Side-chain substitutions in a nanobody against an SDR family oxidoreductase

The target is an SDR family oxidoreductase from the Terrabacteria group: MRRQWACELGPHGVRVVTLRTGGIPESMPDVTETAPFRQQMTDATLLGRPATLADVGRVAAFVVSDHARTLTSTQVNISCGALVD

The starting nanobody, numbered sequentially along its chain, is: QVQLQESGGGLVQAGGSLRLSCAASGNVDSINIHGWYRQAPGKERELVASIYSDGGTEYADSVKGRFTISRDNAKNTVYLQMNSLKPEDTAVYYCAAIRIPPRGPGGYEYIVISYWGQGTQVTVSS

Folding the sequences together gives this model.
């Protein structure tokens, strides 16, 4: 179901894309208390590794380029298979 | 709102250098990524270089070793140093600011929001 609308920021138009990342262990504190949860995020992936913050940034930079111009009002799954569409 | 203003474009001979500037104003603390994009006549706008909030950088293969992106946080300004320019670098160069706020709990979804400058022409003559 569509969750987001195109956002207009003046005359140039703005495409709105949601990135579905799955769990990102890197964003959690790297301490003993979070280790099981961080490992669970990794174990949920089909690629054997979760997305990193750098991965999210690289995809975001691509999504705003004209090479991705058809993507709007949609979700892009970059969870390494942790989230199944 | 984020407003971006590019400057520093112009005409230069092949082998020369230019430095582009992108001054950001408005809600600048929310920006996660700054990028430089370029669009040559008849072509799609492509990513040239990006700089992330942690200082990491990425470059298109066609500009690696020749272009350097950097940021001055005190001035809210991002730069693109372009060395060893080639005629193939001729394009309008656009600065972009990209926000990727989380959407919902757990951080599993992020919204990509971009803001663009007006562009600055770079012309490299042979």
């Amino acid at each position: 179901m569509r969750r987001q609308w195109a956002c207009e920021l003046g005359p140039h138009g703005v495409r709105v894309v949601t990135l579905r990342t799955g769990g990102i262990p890197e964003s959690m504190p790297d301490v003993t208390e979070t280790a099981p949860f961080r490992q669970q995020m990794t174990d949920a992936t089909l690629l054997g590794r979760p997305a990193t913050l750098a991965d999210v940034g690289r995809v975001a930079a691509f999504v705003v380029s004209d090479h991705a111009r058809t993507l709007t009002s949609t979700q892009v799954n970059i969870s390494c298979g942790a989230l199944v569409d | 709102q984020v407003q971006l203003q590019e400057s520093g474009g112009g005409l230069v001979q092949a082998g020369g250098s230019l430095r582009l500037s992108c001054a950001a104003s408005g809600n600048v603390d929310s920006i996660n990524i700054h990028g430089w994009y370029r669009q040559a006549p008849g072509k799609e706008r492509e990513l040239v270089a990006s700089i992330y909030s942690d200082g990491g950088t990425e470059y298109a293969d066609s500009v690696k070793g020749r272009f350097t992106i950097s940021r001055d946080n005190a001035k809210n300004t991002v730069y693109l140093q372009m060395n060893s320019l080639k005629p193939e670098d001729t394009a309008v160069y656009y600065c972009a600011a990209i926000r990727i706020p989380p959407r919902g709990p757990g951080g599993y979804e992020y919204i990509v929001i971009s803001y663009w400058g007006q562009g600055t022409q770079v012309t490299v003559s042979s």

All structures and binding outcomes here are computational estimates, and none has been measured.

1. The starting nanobody is our first reference. I111T changes a CDR3 isoleucine that only grazes target V16, V17 and T18. The substitution is predicted to be neutral and is not kept. T111 still brushes V17 and T18. With so little contact, a smaller, more polar side chain probably has little to lose or gain.

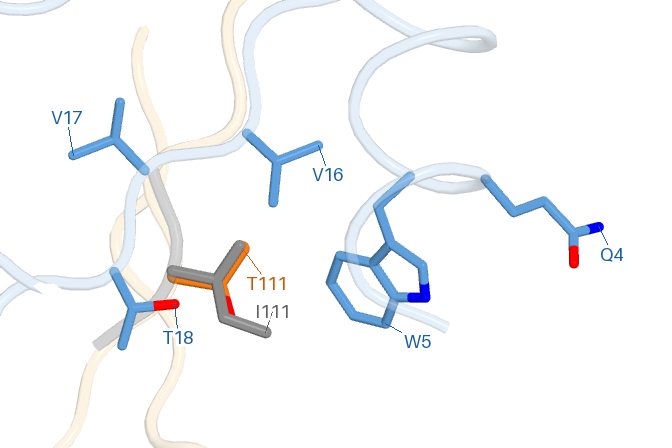
I111T near target V16, V17 and T18, with the old side chain gray, the new one orange and target residues blue. In every panel, a dashed line is a polar contact in that particular model; only those that persist from model to model count as bonds in the text.

2. Y108F removes the hydroxyl from a CDR3 tyrosine that lies against target G22 and G23 and shares a backbone hydrogen bond with target T21. Computed binding is about the same, and the reference stands. F108 retains these contacts and also reaches target L83, so the hydroxyl appears dispensable.

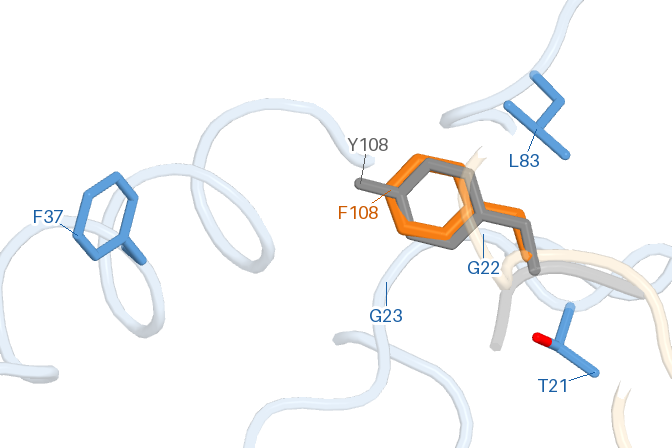
Y108F beside target T21, G22, G23 and L83.

3. E58Q takes the charge off a CDR2 glutamate that forms a salt bridge with target R58. The modelled interaction hardly changes, and the binder keeps E58. Q58 still rests against the arginine, without the salt bridge. That ion pair may be worth little overall, as is common when water competes for both charges.

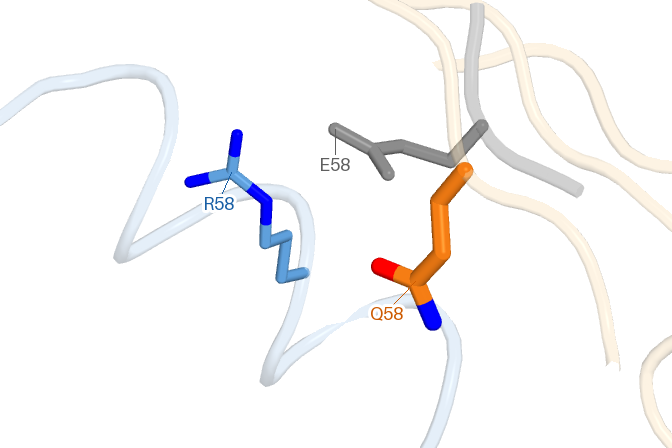
Binder substitution E58Q next to target R58.

4. Y52W enlarges a CDR2 ring that sits against G57 in a target helix. The change is predicted to be neutral, so Y52 stays. W52 touches target A54 and R58 instead of G57, apparently exchanging one patch of helix surface for another of similar value.

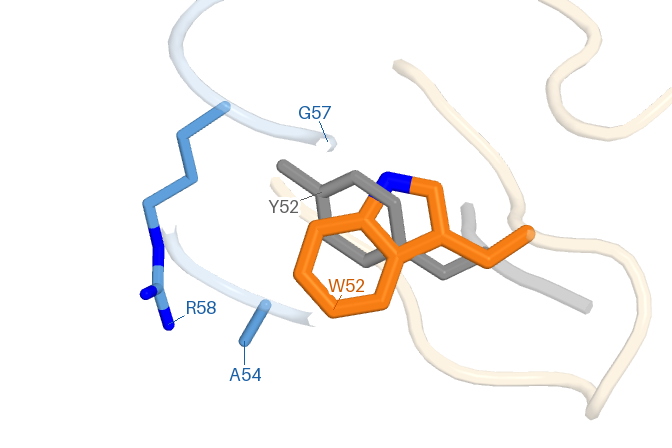
Y52W with target A54, G57 and R58.

5. R103K/V112S/Y115F alters three CDR3 residues. R103 hydrogen-bonds to target T18, V112 pairs its backbone with target V17 and contacts L19 and A60, and Y115 has no lasting partner. The variant is predicted to bind worse and is dropped. It cannot be placed reliably on the target, so its contacts are unknown. Serine may suit the nonpolar surroundings of position 112 poorly, but the other substitutions could also contribute.

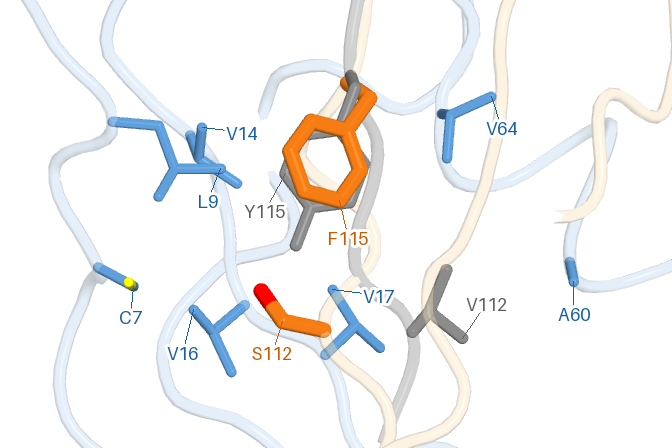
V112S and Y115F, with the variant laid onto the reference pose, near target V16, V17, A60 and V64.

6. E109D shortens a CDR3 glutamate that touches target T18 and forms a salt bridge with target R20. Computed binding goes down, and the reference is unchanged. D109 keeps both partners and the salt bridge, while binder I100 gains contact with target V56. These contacts do not explain the loss.

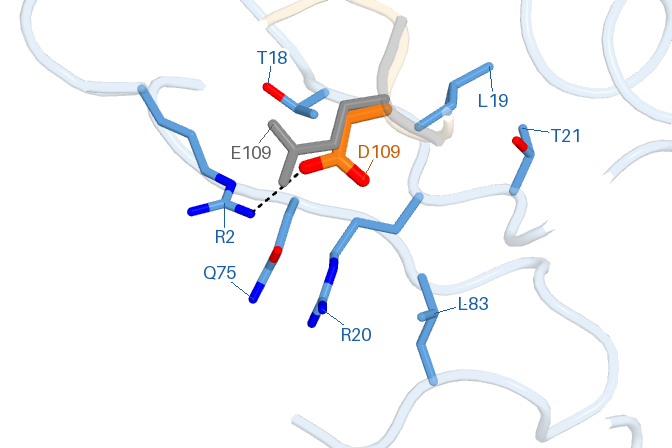
E109D near target T18, R20 and Q75.

7. I98V/G107I/Y108R again changes CDR3. I98 leans on target V64, G107 makes no steady contact, and Y108 lies along target T21, G22 and G23. The combination is computed to be unfavorable and is set aside. No dependable binding geometry emerges. Replacing glycine with a branched residue could restrict the loop, although this cannot be separated from trimming position 98 or charging position 108.

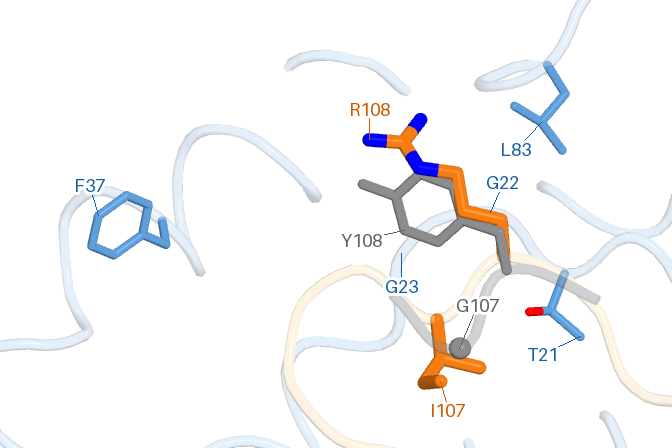
Y108R and G107I near target T21, G22 and G23.

8. E58D/I100Y/E109N changes the glutamates paired with target R58 and R20, along with a CDR3 isoleucine that only skims target V56 and A60. The variant is predicted to bind better and becomes the reference, with all three substitutions. D58 preserves its salt bridge, Y100 settles against target V56, G57 and A60, and N109 touches target T18 but loses R20. Fuller coverage of the helix by the ring is a plausible source of the gain, though no substitution is isolated.

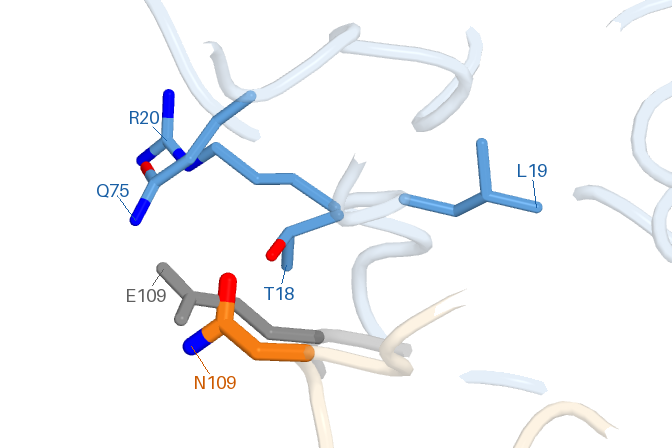
E109N beside target T18, R20 and Q75.

9. D58E/Y108Q/Y110Q restores glutamate opposite target R58 and replaces two CDR3 tyrosines. Y108 covers target G22 and G23, while Y110 touches target T21 and pairs its backbone with L19. The modelled interaction gets much weaker, and the reference holds. The binder's position is too uncertain to assign contacts. Because earlier designs accommodate E58, suspicion falls on the glutamines, which put flexible polar groups where rings met the target.

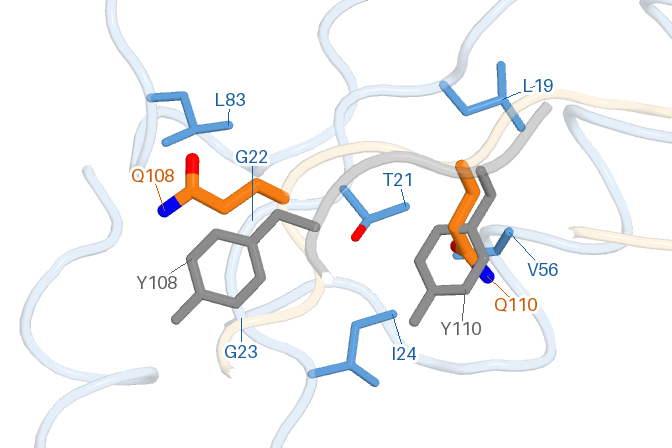
Y108Q and Y110Q near target L19, T21, G22 and G23.

10. Y108G removes the whole side chain lying over target G22 and G23. Computed binding stays about level, and the reference retains Y108. G108 preserves the backbone pairing with target T21 and adds further hydrogen bonding to that residue. The main chain seems to matter more than the ring here, which makes Y110Q the likelier problem in variant 9.

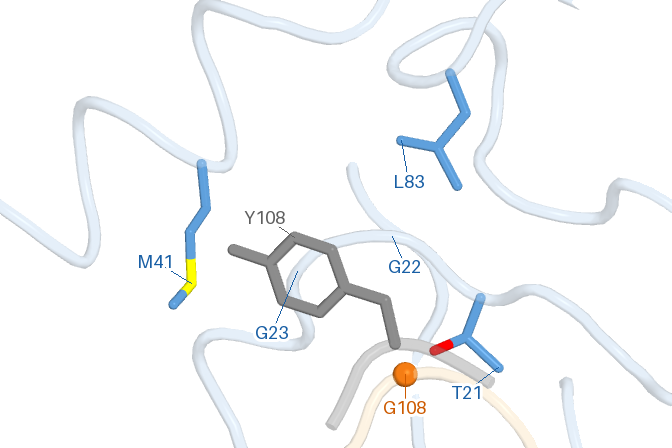
Y108G with target T21, G22 and G23.

11. Y100F/Y108R/I111F changes the ring on target V56, G57 and A60, the ring over target G22 and G23, and an isoleucine now touching target V16. The set is predicted to be deleterious and is not adopted. F100 loses A60, R108 keeps T21 and G22 but loses G23, and F111 moves from V16 to target W5. Binder N109 also gains contact with target R20. Any of the three could be responsible; R108 appears in two unfavorable variants, but never alone.

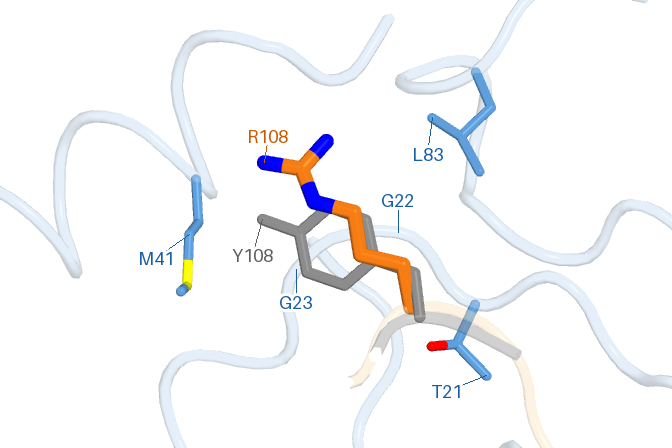
Y108R near target T21, G22 and G23.

12. R103L/Y108G/Y110F replaces an arginine that now only brushes target T18, removes the ring over target G22 and G23, and takes the hydroxyl from the tyrosine beside target T21. Computed binding goes up, and all three substitutions enter the reference. The binder shifts: L103 nestles among target I24, L53 and V56 and makes a backbone hydrogen bond to S27, while binder P105 pairs its backbone with target I24. G108 and F110 keep their backbone bonds, and F110 adds packing against target L19. Binder I98 reaches target A60, although Y100 leaves target G57. Since Y108G alone is neutral, the gain probably involves leucine finding a hydrophobic patch, the less polar ring at 110, or both, perhaps helped by a more flexible loop.

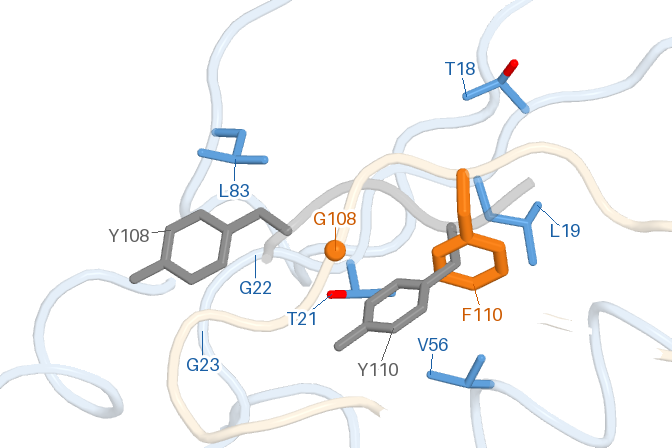
Y108G and Y110F beside target L19, T21, G22 and G23.

13. I33T puts a smaller, polar residue in CDR1, where isoleucine meets target G57. The substitution is predicted to be beneficial and joins the reference. T33 still touches G57, and binder Y52 extends onto target A54 and R58. Some framework contacts lapse, including Y37 with target V64 and the backbone pairing of R45 with target D66, and binder D54 approaches the like-charged target E26. The smaller residue may let CDR2 sit closer to the helix, outweighing these costs.

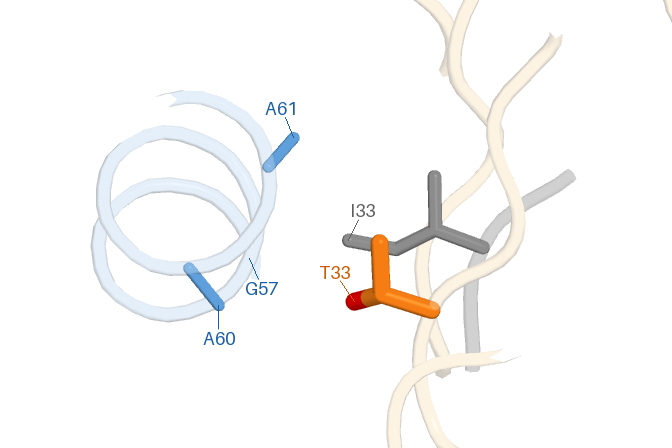
I33T near target G57, A60 and A61.

14. T33R places a long, charged side chain at that same contact with target G57. The variant is predicted to bind far worse, so T33 stays. R33 still touches G57 and binder Y37 regains target V64, but Y52 loses target R58 and N109 loses a hydrogen bond that it makes to target Q75 in the reference. Threonine, isoleucine and arginine fare progressively worse, which suggests limited room, although charge may also matter.

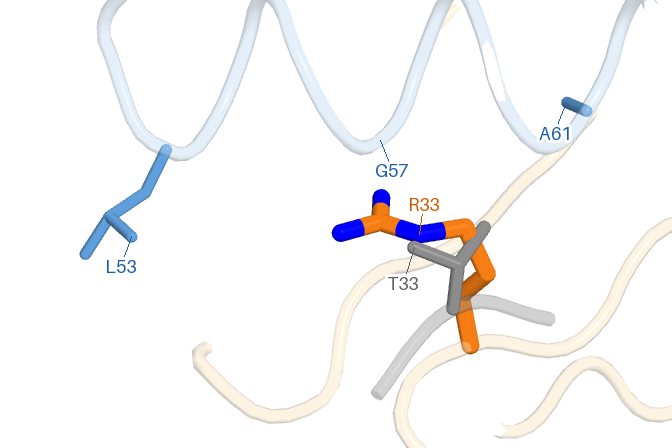
T33R near target L53, G57 and A61.

15. Y52F/G106A/G107L removes the hydroxyl from the ring on target A54, G57 and R58, and adds side chains to two CDR3 glycines that lightly touch the target loop from T21 to I24. Computed binding falls sharply, and the variant is discarded. F52 keeps its partners, but A106 and L107 make no stable contact. Binder L103 loses its hydrogen bond to target S27, and P105 loses both its backbone bond to target I24 and its contact with S27. The losses cluster in CDR3, suggesting that the glycines permit a turn that larger residues disturb.

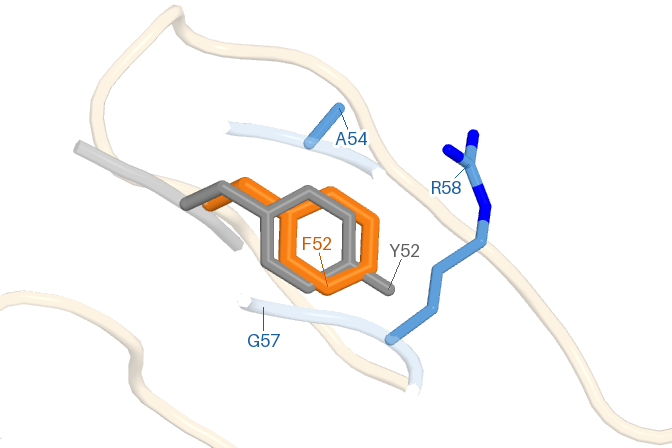
Y52F with target A54, G57 and R58.

16. N109E/V112W/S114L changes three CDR3 residues. N109 touches target R20 and hydrogen-bonds to Q75, V112 pairs with the backbone of target V17 beside L19 and A60, and S114 meets target V64. The combination is computed to be strongly unfavorable, and the reference remains. E109 recovers the R20 salt bridge but loses Q75, and L114 still meets V64. The binder shifts, with W112 contacting target W5, L19 and V63 and giving up the V17 backbone bond. Tryptophan may pry the paired strands apart, though its effect is not tested alone.

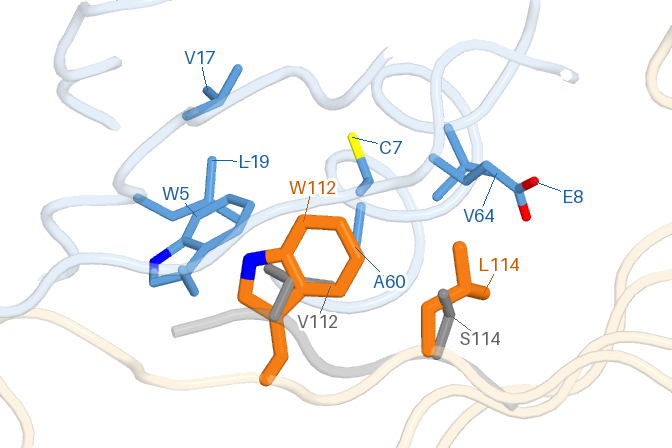
V112W and S114L, with the reference binder laid onto the new pose, near target W5, V17, L19, A60 and V64.

The best design is variant 13, which carries I33T/E58D/I100Y/R103L/Y108G/E109N/Y110F. It is predicted to bind far better than the starting nanobody, and its interface is modelled with confidence. Its sequence is: QVQLQESGGGLVQAGGSLRLSCAASGNVDSINTHGWYRQAPGKERELVASIYSDGGTDYADSVKGRFTISRDNAKNTVYLQMNSLKPEDTAVYYCAAIRYPPLGPGGGNFIVISYWGQGTQVTVSS

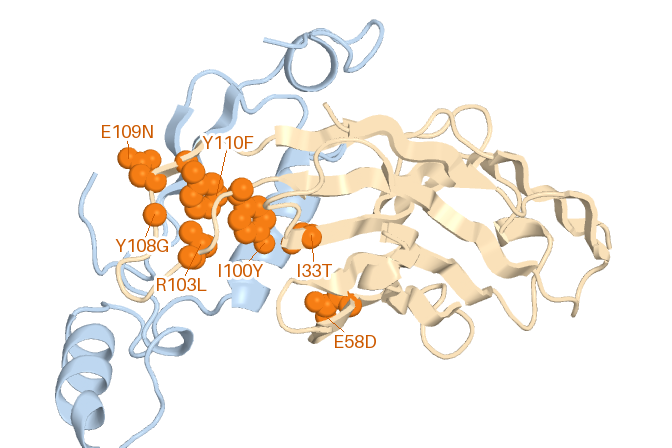
The whole final complex, with the target pale blue, the binder pale orange and side chains that differ from the start as orange spheres.

The predictions favor a binder whose CDR3 runs along the target's strand and adjoining loop. Binder positions 112, 110, 108 and 105 pair through their backbones with target V17, L19, T21 and I24, respectively. The best model has a compact valine at 112, an aromatic ring at 110 and glycines at 106 and 107, while position 108 needs no side chain.

Beside this pairing, the predictions favor nonpolar coverage of the target's helical surface: leucine at 103 against I24, L53 and V56, tyrosine at 100 against V56 and A60, and binder I98 and W116 around V64. The preferences at 100, 103 and 110 are inferred from combined substitutions. The preference for a small residue, threonine, at 33 opposite target G57 rests on single changes. An aromatic residue at 52 covers the same helix, and framework Y37, E44 and R45 extend the interface to target A61, R69 and D66.

Charge pairs with target R58 and R20 appear optional in these models, although aspartate at 109 is disfavored relative to glutamate. The predictions argue against arginine at 33 and, less certainly, against serine or tryptophan at 112, glutamine at 110, arginine at 108 and added side chains in the glycine turn at 106 and 107.